The binder, an antibody Fv, covered a surface of helices and adjoining loops on an HTH LysR-type domain-containing protein from an unclassified Mesorhizobium. Every structure and binding effect described here was predicted by computation, not measured.

Target sequence: MIGPALDIDTVRAFVLVADLRSFTRAAEAMETSQAAVSLKLKRLEERLDCRLLERTPRQVRLSGHGGVFLGRAATA

Starting design: VH: QVQLVQSGAEVRKPGASVKVSCKASGDISNSDVASWVRQAPGQGLEWMGGIIEYYGIINYAQAFQGRVTITANESTSTAYMELSSLRSEDTAIYYCARVKDDIDGLLYWGAGTLVTVSS VL: DIQMTQSPSTLSASIGDRVTITCRASEGVSSYLAWYQQKPGKAPKLLIYKASTLQSGAPSRFSGSGSGTDFTLTISSLQPDDFATYYCQQNYGSSWTFGGGTKLEIK

Predicted starting complex, target first:
């Protein structure tokens, strides 16, 4: 699932959003904007052809694919 | 190029609500971050709120929390802003604006929608 | 919400002048600061993003600098087309607040 062309900042952005459950906090941790984080994650999902994060009205949630990807990112 | 077409001018009485639409067309790829910005006559720009449409993440300015609702319809590429409990000081031009790609700023703007609140 | 303090509110200058407009954030915004130009009756136009990156199509006489809390927009040699109102905006936080604006007038 993780390919040789994925950059480290994209993977870090996903891990931070997943761990912090917040685009705002992830952006702060990376010293970047929510817009930049969202674009990185959107491009990651397009590259993987699957959703890693679910849209919810209240908070960030992982999809099933997101949980698998997070596990792979943690063991790499 | 992204084009943003906003709904027409509105007149409302105090206490009412207004809903403004903003339809995006053209090359809207990576242009899912949008803002609503208003400008009262002779005044500066005031950010009201924004949405990251791809993830459904919505943020509101503190001054508008509880009165503004931002929504989007992905199938029509249309964003909406609804402002409730209108007062005369809500008379303003309301803009929608969008980010594009990795440009960290509001690159594309609608022409604005005049909302007039008068008794 | 992060507050943006922009100064001066009005600036009178002559064609050819070097013009400097400042913007201060109430807390650090890294380099996530944009500058906009607005002329009467028109929507704002993005000039600079990420504090110092000139937007495509903007004249090279415009430059931006700063990071953290203190930011500057500079026009190196003022032209007739530059008389307008300028706004800074931070887009680091969850709310993307604007400064109060600087009206640049002909002297």
């Amino acid at each position: 699932m993780i390919g040789p062309a994925l950059d480290i900042d994209t993977v870090r952005a996903f891990v931070l959003v997943a761990d912090l459950r917040s685009f705002t906090r992830a952006a702060e941790a990376m010293e970047t904007s929510q817009a930049a984080v969202s674009l990185k994650l959107k491009r990651l999902e397009e590259r993987l052809d699957c959703r890693l994060l679910e849209r919810t009205p209240r908070q960030v949630r992982l999809s099933g694919h997101g949980g698998v990807f997070l596990g792979r990112a943690a063991t790499a | 190029q992204v084009q943003l077409v906003q709904s027409g001018a509105e007149v409302r009485k105090p206490g009412a609500s207004v809903k403004v639409s903003c339809k995006a067309s053209g090359d809207i790829s990576n242009s899912d971050v949008a803002s609503w910005v208003r400008q009262a006559p002779g005044q500066g720009l005031e950010w009201m709120g924004g949405i990251i449409e791809y993830y459904g993440i919505i943020n509101y300015a503190q001054a508008f929390q509880g009165r503004v609702t931002i929504t989007a319809n992905e199938s029509t590429s249309t964003a909406y802003m609804e402002l409730s409990s209108l007062r005369s000081e809500d008379t303003a031009i309301y803009y929608c604006a969008r980010v594009k790609d990795d440009i960290d700023g509001l690159l594309y703007w609608g022409a604005g929608t005049l909302v007039t609140v008068s008794s | 919400d992060i507050q943006m303090t922009q100064s001066p509110s009005t600036l009178s200058a002559s064609i050819g002048d070097r013009v400097t407009i400042t913007c201060r954030a109430s807390e650090g915004v890294s380099s996530y600061l944009a500058w906009y130009q607005q002329k009467p009756g028109k929507a704002p136009k993005l000039l600079i993003y990420k504090a110092s990156t000139l937007q495509s199509g903007a004249p090279s006489r415009f430059s931006g600098s700063g990071s953290g809390t203190d930011f500057t927009l500079t026009i190196s040699s003022l032209q007739p087309d530059d008389f307008a109102t300028y706004y800074c905006q931070q887009n680091y936080g969850s709310s993307w607040t604007f400064g109060g604006g600087t009206k640049l007038e002909i002297k």

Binder residues carry H: for the heavy chain or L: for the light, and are numbered sequentially along each chain; unprefixed residues belong to the target. Initially, CDR-H2 lay against Phe23 and the helix bearing Ser38, Lys42 and Glu45, while the light chain met residues from Glu31 to Ala35.

The first design combined H:V33W + H:I57R + L:S30D. H:Val33 had rested on Ala35 and H:Ile57 on Phe23, while L:Ser30 grazed Glu31. The variant was predicted to bind far worse than the starting design. It could not be placed reliably on the target, so no contacts explained the loss and no single mutation could be blamed.

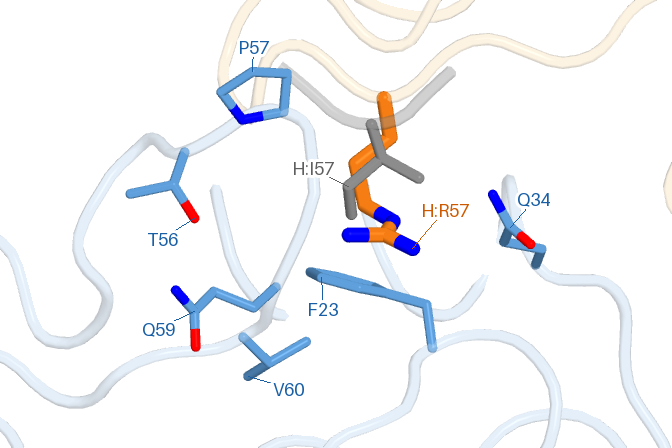
H:I57R beside Phe23, Gln34 and Val60, with the old side chain gray, the new one orange and target residues blue. In every panel, a dashed line is a polar contact in that particular model; only those that persist from model to model count as bonds in the text.

H:Y55F + H:N59H + L:Y92F was also made from the starting design. H:Tyr55 had contacted Phe23, Ser38, Leu41, Glu45 and Leu53, with hydrogen bonds to Glu45 and the Lys42 backbone. H:Asn59 had hydrogen-bonded to Gln34, and L:Tyr92 lay against Glu31 and Thr32. The combination won on predicted binding and became the running best. In a shifted pose, H:Phe55 sat among Phe23, Leu41, Lys42 and Leu53, and H:His59 made no lasting contact. L:Phe92 met Thr24, Arg25 and Glu28, and H:Asp32 gained a salt bridge to Lys42. Phenylalanine plausibly suited the largely nonpolar pocket at H:55, but this design did not separate the mutations' effects.

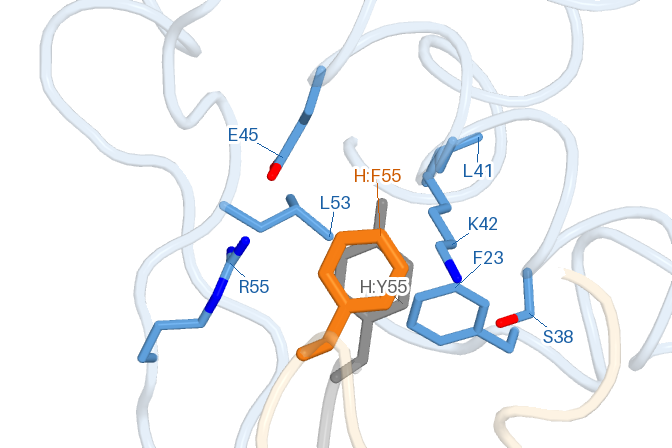
H:Y55F among Phe23, Leu41, Lys42, Glu45 and Leu53.

H:F55Y + H:G56N + L:K50G changed that pocket residue along with H:Gly56, which brushed Thr56 and Pro57, and L:Lys50, which brushed Glu31 and Thr32. Following these mutations, binding was expected to be far weaker than with the running best. The tyrosine hydrogen-bonded to Glu45, the other new residues made little or no contact, and the H:Asp32 salt bridge disappeared. That loss may have contributed.

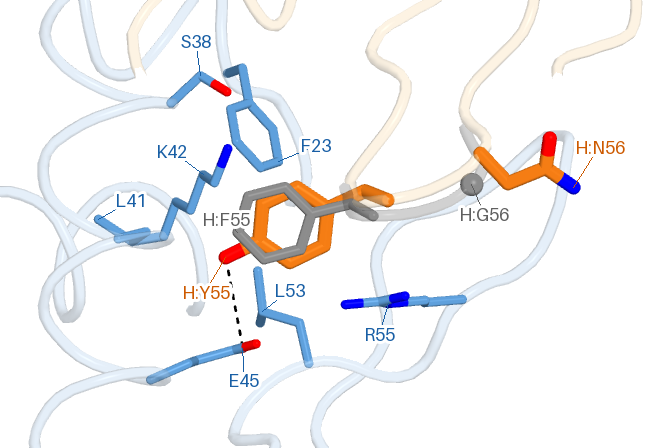
H:F55Y + H:G56N with Phe23, Leu41, Glu45 and Leu53.

H:F55Y alone added a hydroxyl to the ring lying against Phe23, Leu41, Lys42 and Leu53. Our model estimated that it greatly diminished binding. The tyrosine again bonded to Glu45, but the pose moved, and H:Asp32 lost its packing against Lys42, as did H:Tyr54 against Glu45. Accommodating the hydroxyl apparently cost more than its hydrogen bond returned.

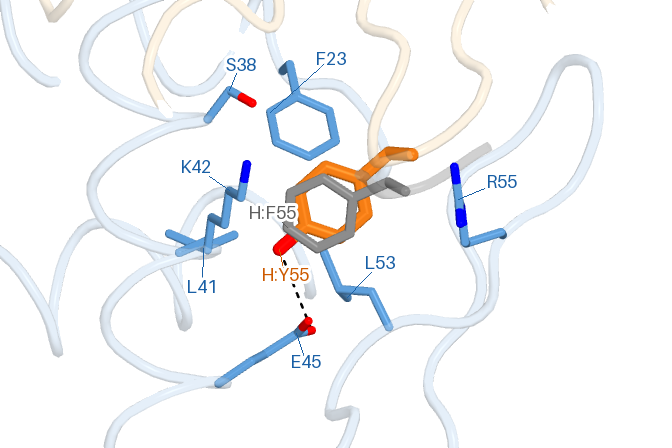
H:F55Y with Phe23, Leu41, Lys42 and Glu45.

H:D101Q replaced a CDR-H3 aspartate in marginal contact with Ala35. The variant was predicted to bind far worse. The glutamine reached Leu39 and hydrogen-bonded to Arg43, but H:Asn30 left Leu39 and H:Asp32 lost its salt bridge to Lys42. The new contacts seemed to come at the expense of more useful ones in CDR-H1.

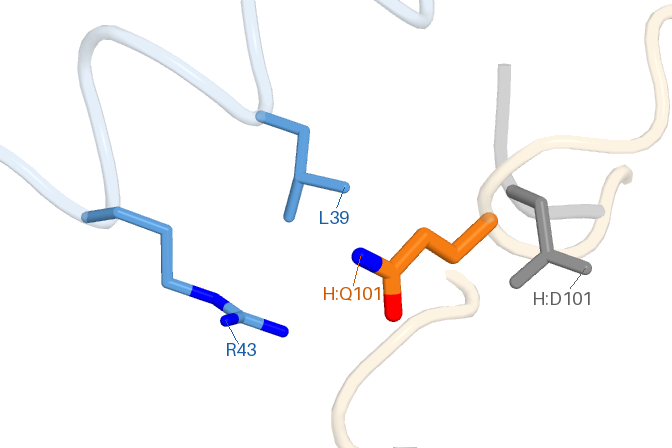
H:D101Q beside Leu39 and Arg43.

H:Y54E replaced a CDR-H2 tyrosine that lay against Lys42 and Glu45, hydrogen-bonding to Glu45 and, through its backbone, to Arg55. Against the running best, it lost heavily on predicted binding. No dependable pose emerged. Removing the ring and placing a negative charge near Glu45 were both possible causes.

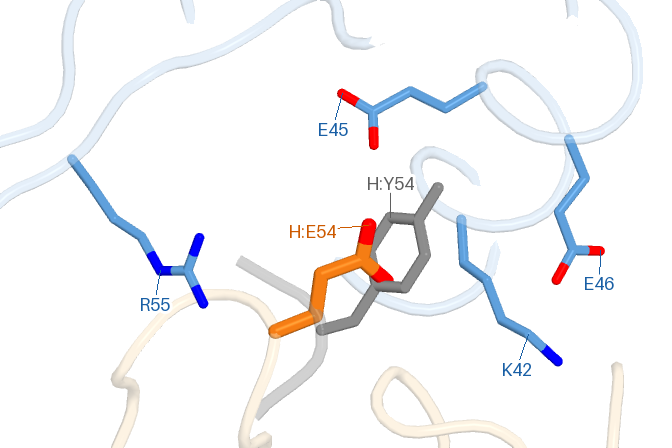
H:Y54E with Lys42, Glu45, Glu46 and Arg55.

H:I52L moved the branch point of a CDR-H2 side chain touching Phe23. Afterward, the target was expected to be bound about as well as by the running best, and the mutation was not kept. Leucine retained the Phe23 contact, suggesting that either aliphatic shape fitted.

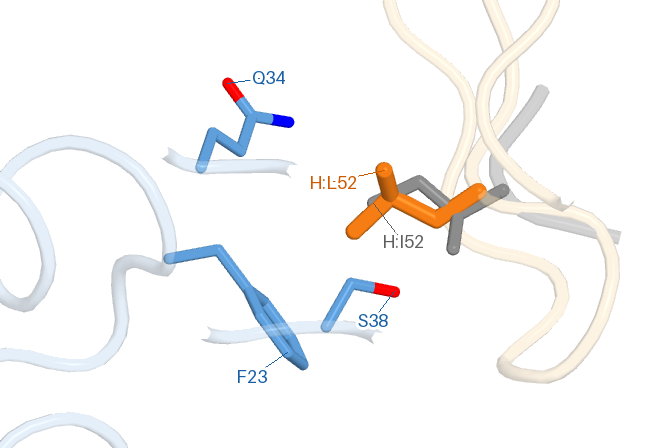
H:I52L beside Phe23, Gln34 and Ser38.

H:Y54A cut the tyrosine on Lys42 and Glu45 back to a methyl group. Our model estimated that this sharply diminished binding, and it left the binder's placement uncertain. Because alanine added no charge, loss of the tyrosine's packing and side-chain hydrogen bond was the simplest explanation for both H:Y54A and H:Y54E.

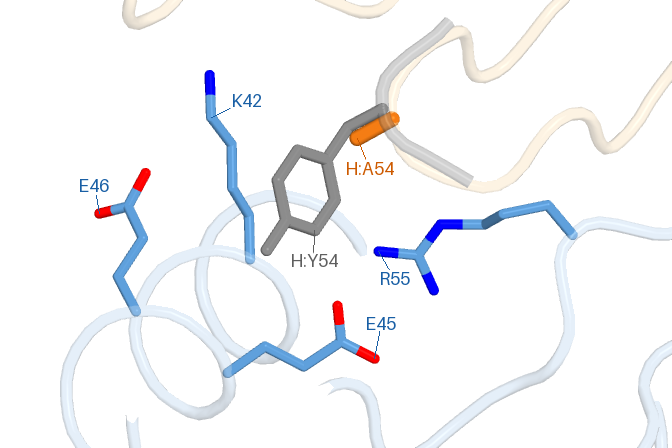
H:Y54A with Lys42, Glu45, Glu46 and Arg55.

L:Y32N shortened a CDR-L1 residue that had leaned on Glu28 and hydrogen-bonded to the backbones of Glu28 and Thr32. The variant was predicted to bind better and became the running best. The asparagine only skimmed Thr32 and Ser33, but H:Ile52 gained contact with Ser38, and H:Phe55 with Glu45 and Arg55. A smaller residue may have let CDR-H2 settle more closely, outweighing contacts lost here and at Thr24 and Leu39.

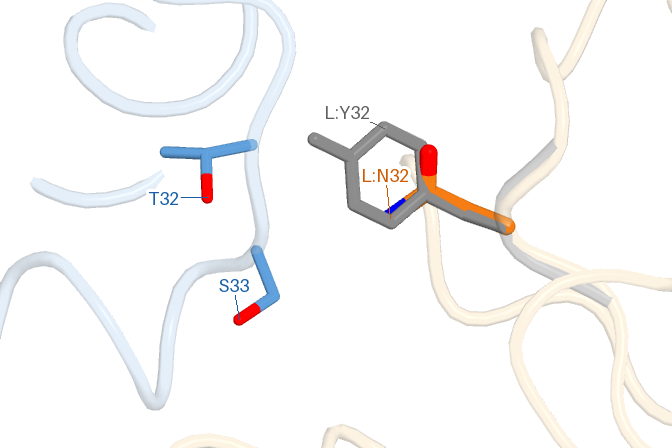
L:Y32N near Thr32 and Ser33, with the old binder laid onto the new pose.

H:I58W enlarged a CDR-H2 residue that lightly touched Pro57 and Arg58 in a target loop. Against the running best, it lost on predicted binding. Tryptophan packed against both residues, but the H:Asp32 salt bridge and the packing of H:Tyr54 against Glu45 were lost. Bulk at the loop may have eased the binder away from the helix.

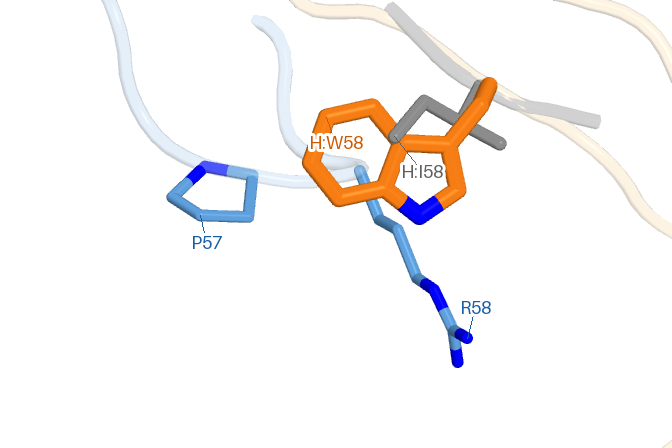
H:I58W beside Pro57 and Arg58.

H:Y54D + H:D104Y + L:F92D altered the tyrosine on Lys42 and Glu45, the phenylalanine on Glu28, and a CDR-H3 aspartate that touched Ser33 and hydrogen-bonded to the Gln34 and Ala35 backbones. Following these mutations, binding was expected to be far weaker than with the running best. The pose was unresolved. Losing H:Tyr54 might have sufficed, given its other replacements, but the individual effects remained unknown.

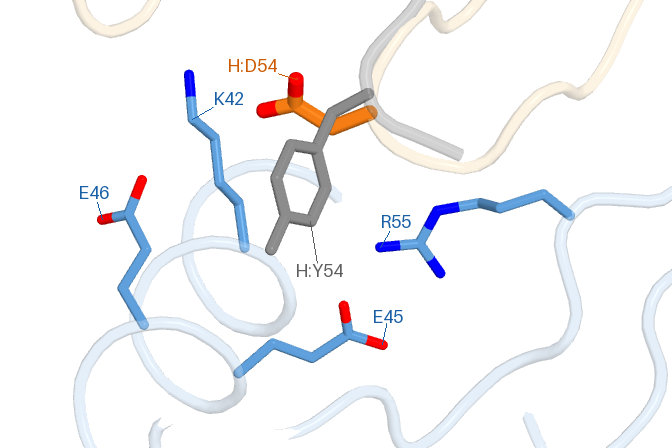
H:Y54D near Lys42, Glu45 and Arg55, with the variant laid onto the earlier design's pose.

H:V33D put a charge at the CDR-H1 position resting on Ala35. Our model estimated that it left binding about unchanged, and it was not carried forward. Aspartate still touched Ala35 in a shifted pose, where H:Ile52 traded Phe23 for Gln34 and Ala35, and H:His59 bonded to Gln34. Hydrogen bonds to Lys42 and Ser33 were lost, so the changes perhaps cancelled out.

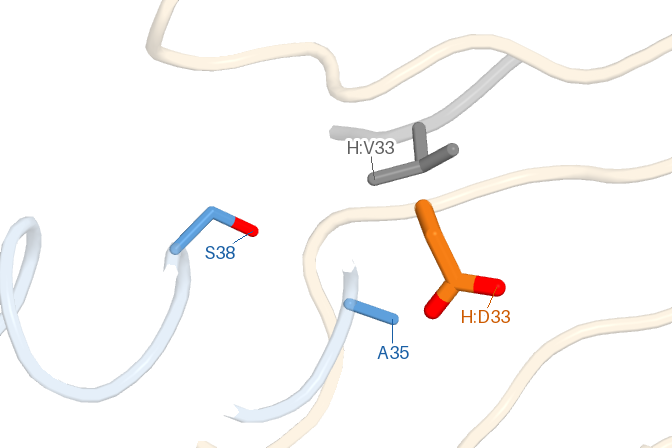
H:V33D beside Ala35 and Ser38.

L:G93Q added a side chain to a CDR-L3 glycine whose backbone hydrogen-bonded to Gln34. The variant was predicted to bind about as well as the running best, which stayed in place. The bond persisted, and L:Ser94 gained one to Thr24. A contact made through the backbone probably depended little on the side chain.

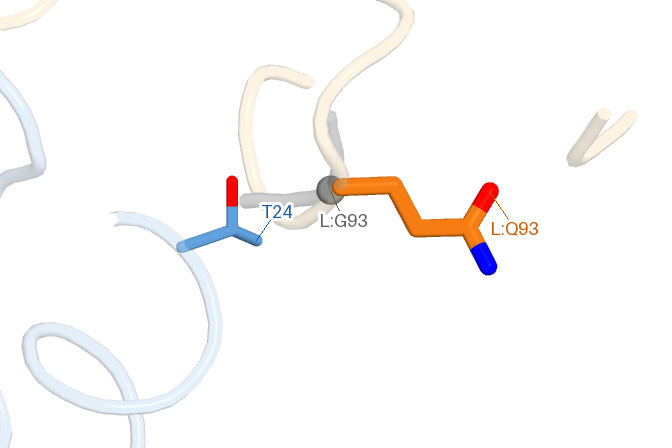
L:G93Q shown with Thr24.

L:F92K replaced the CDR-L3 ring lying against Glu28. It won on predicted binding and became the running best. Lysine formed a salt bridge with Glu28, its backbone and that of L:Asn91 hydrogen-bonded to Gln34, and L:Ser94 bonded to Thr24. A flexible, positive side chain probably complemented the glutamate better than a nonpolar ring had.

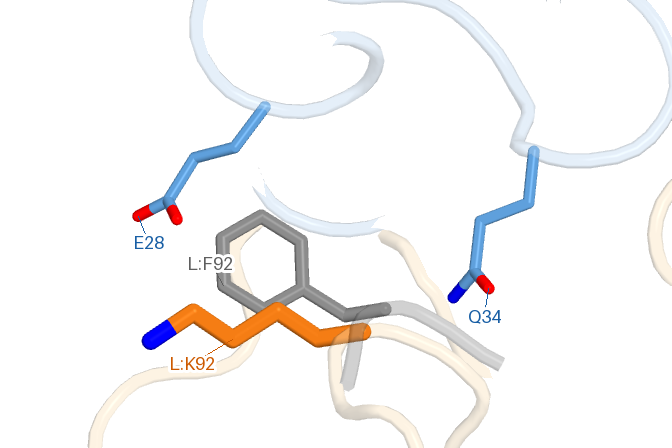
L:F92K beside Glu28 and Gln34.

H:F55D replaced the ring now surrounded by Phe23, Ser38, Leu41, Lys42, Glu45, Leu53 and Arg55. With this mutation, the target was expected to be bound far worse than by the running best. No trustworthy pose was obtained. Aspartate presumably left the pocket underfilled while bringing a negative charge close to nonpolar residues and Glu45.

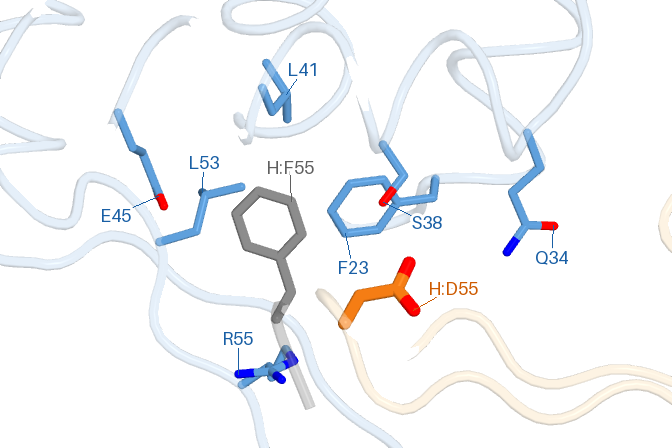
H:F55D with Phe23, Leu41, Glu45 and Leu53.

L:N91Y enlarged the CDR-L3 asparagine whose backbone bonded to Gln34. Our model estimated that it diminished binding. The tyrosine lay against Ser33 and no longer bonded to Gln34, while H:Asp102 lost its backbone hydrogen bond to Ser33. The ring may have crowded this polar part of the interface.

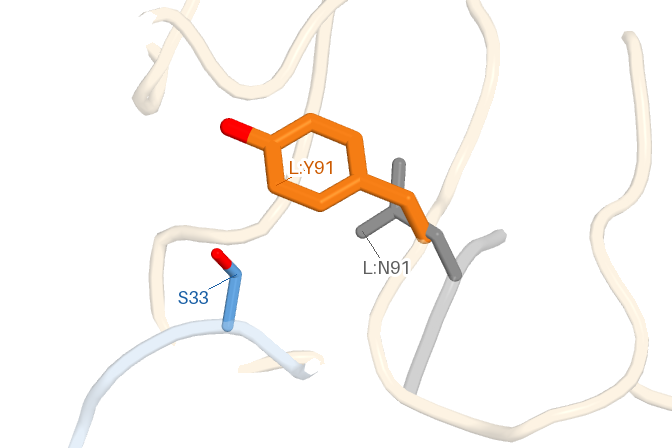
L:N91Y beside Ser33.

H:D104T replaced the aspartate that contacted Ser33 and Gln34 and hydrogen-bonded to the Gln34 and Ala35 backbones. The variant was predicted to bind far worse. Threonine merely grazed Ser33 and made neither bond. Backbone NH groups at the start of a helix lack partners within it, and the carboxylate had probably capped them in a way that neutral threonine could not.

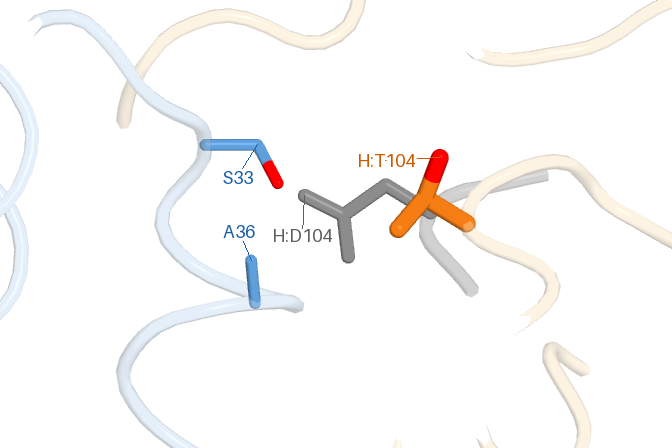
H:D104T near Ser33 and Ala36, with the old binder laid onto the new pose.

The best design overall carried H:Y55F + H:N59H + L:Y32N + L:Y92K relative to the start. It was predicted to bind far better than the starting design, with moderate confidence in its modelled interface.

Final design: VH: QVQLVQSGAEVRKPGASVKVSCKASGDISNSDVASWVRQAPGQGLEWMGGIIEYFGIIHYAQAFQGRVTITANESTSTAYMELSSLRSEDTAIYYCARVKDDIDGLLYWGAGTLVTVSS VL: DIQMTQSPSTLSASIGDRVTITCRASEGVSSNLAWYQQKPGKAPKLLIYKASTLQSGAPSRFSGSGSGTDFTLTISSLQPDDFATYYCQQNKGSSWTFGGGTKLEIK

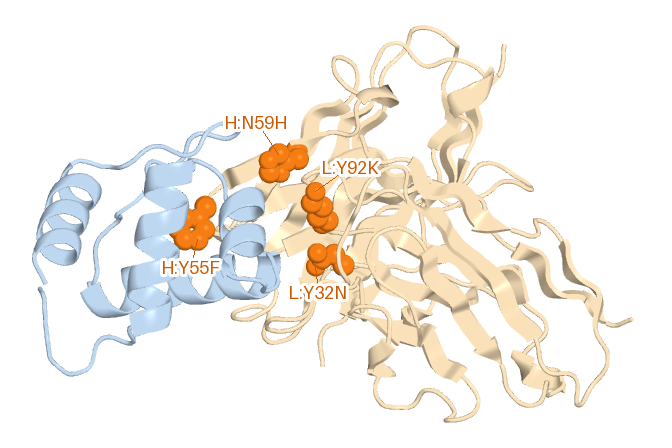
The whole final complex, with the target pale blue, the binder pale orange and side chains that differ from the start as orange spheres.

The predictions favored a binder anchored by phenylalanine at H:55, in the pocket lined by Phe23, Leu41 and Leu53, and by tyrosine at H:54, across Lys42 and Glu45. They also favored aspartate at H:104 against the start of the helix, lysine at L:92 opposite Glu28, and asparagine over tyrosine at L:32. Leucine at H:52, aspartate at H:33 and glutamine at L:93 were tolerated, while the contribution of H:His59 was never isolated. The predictions argued against a hydroxyl or negative charge at H:55, loss of the ring at H:54, threonine at H:104, glutamine at H:101, and large aromatics at H:58 or L:91. New contacts tended not to help when they displaced established ones, notably those of H:Asp32 with Lys42.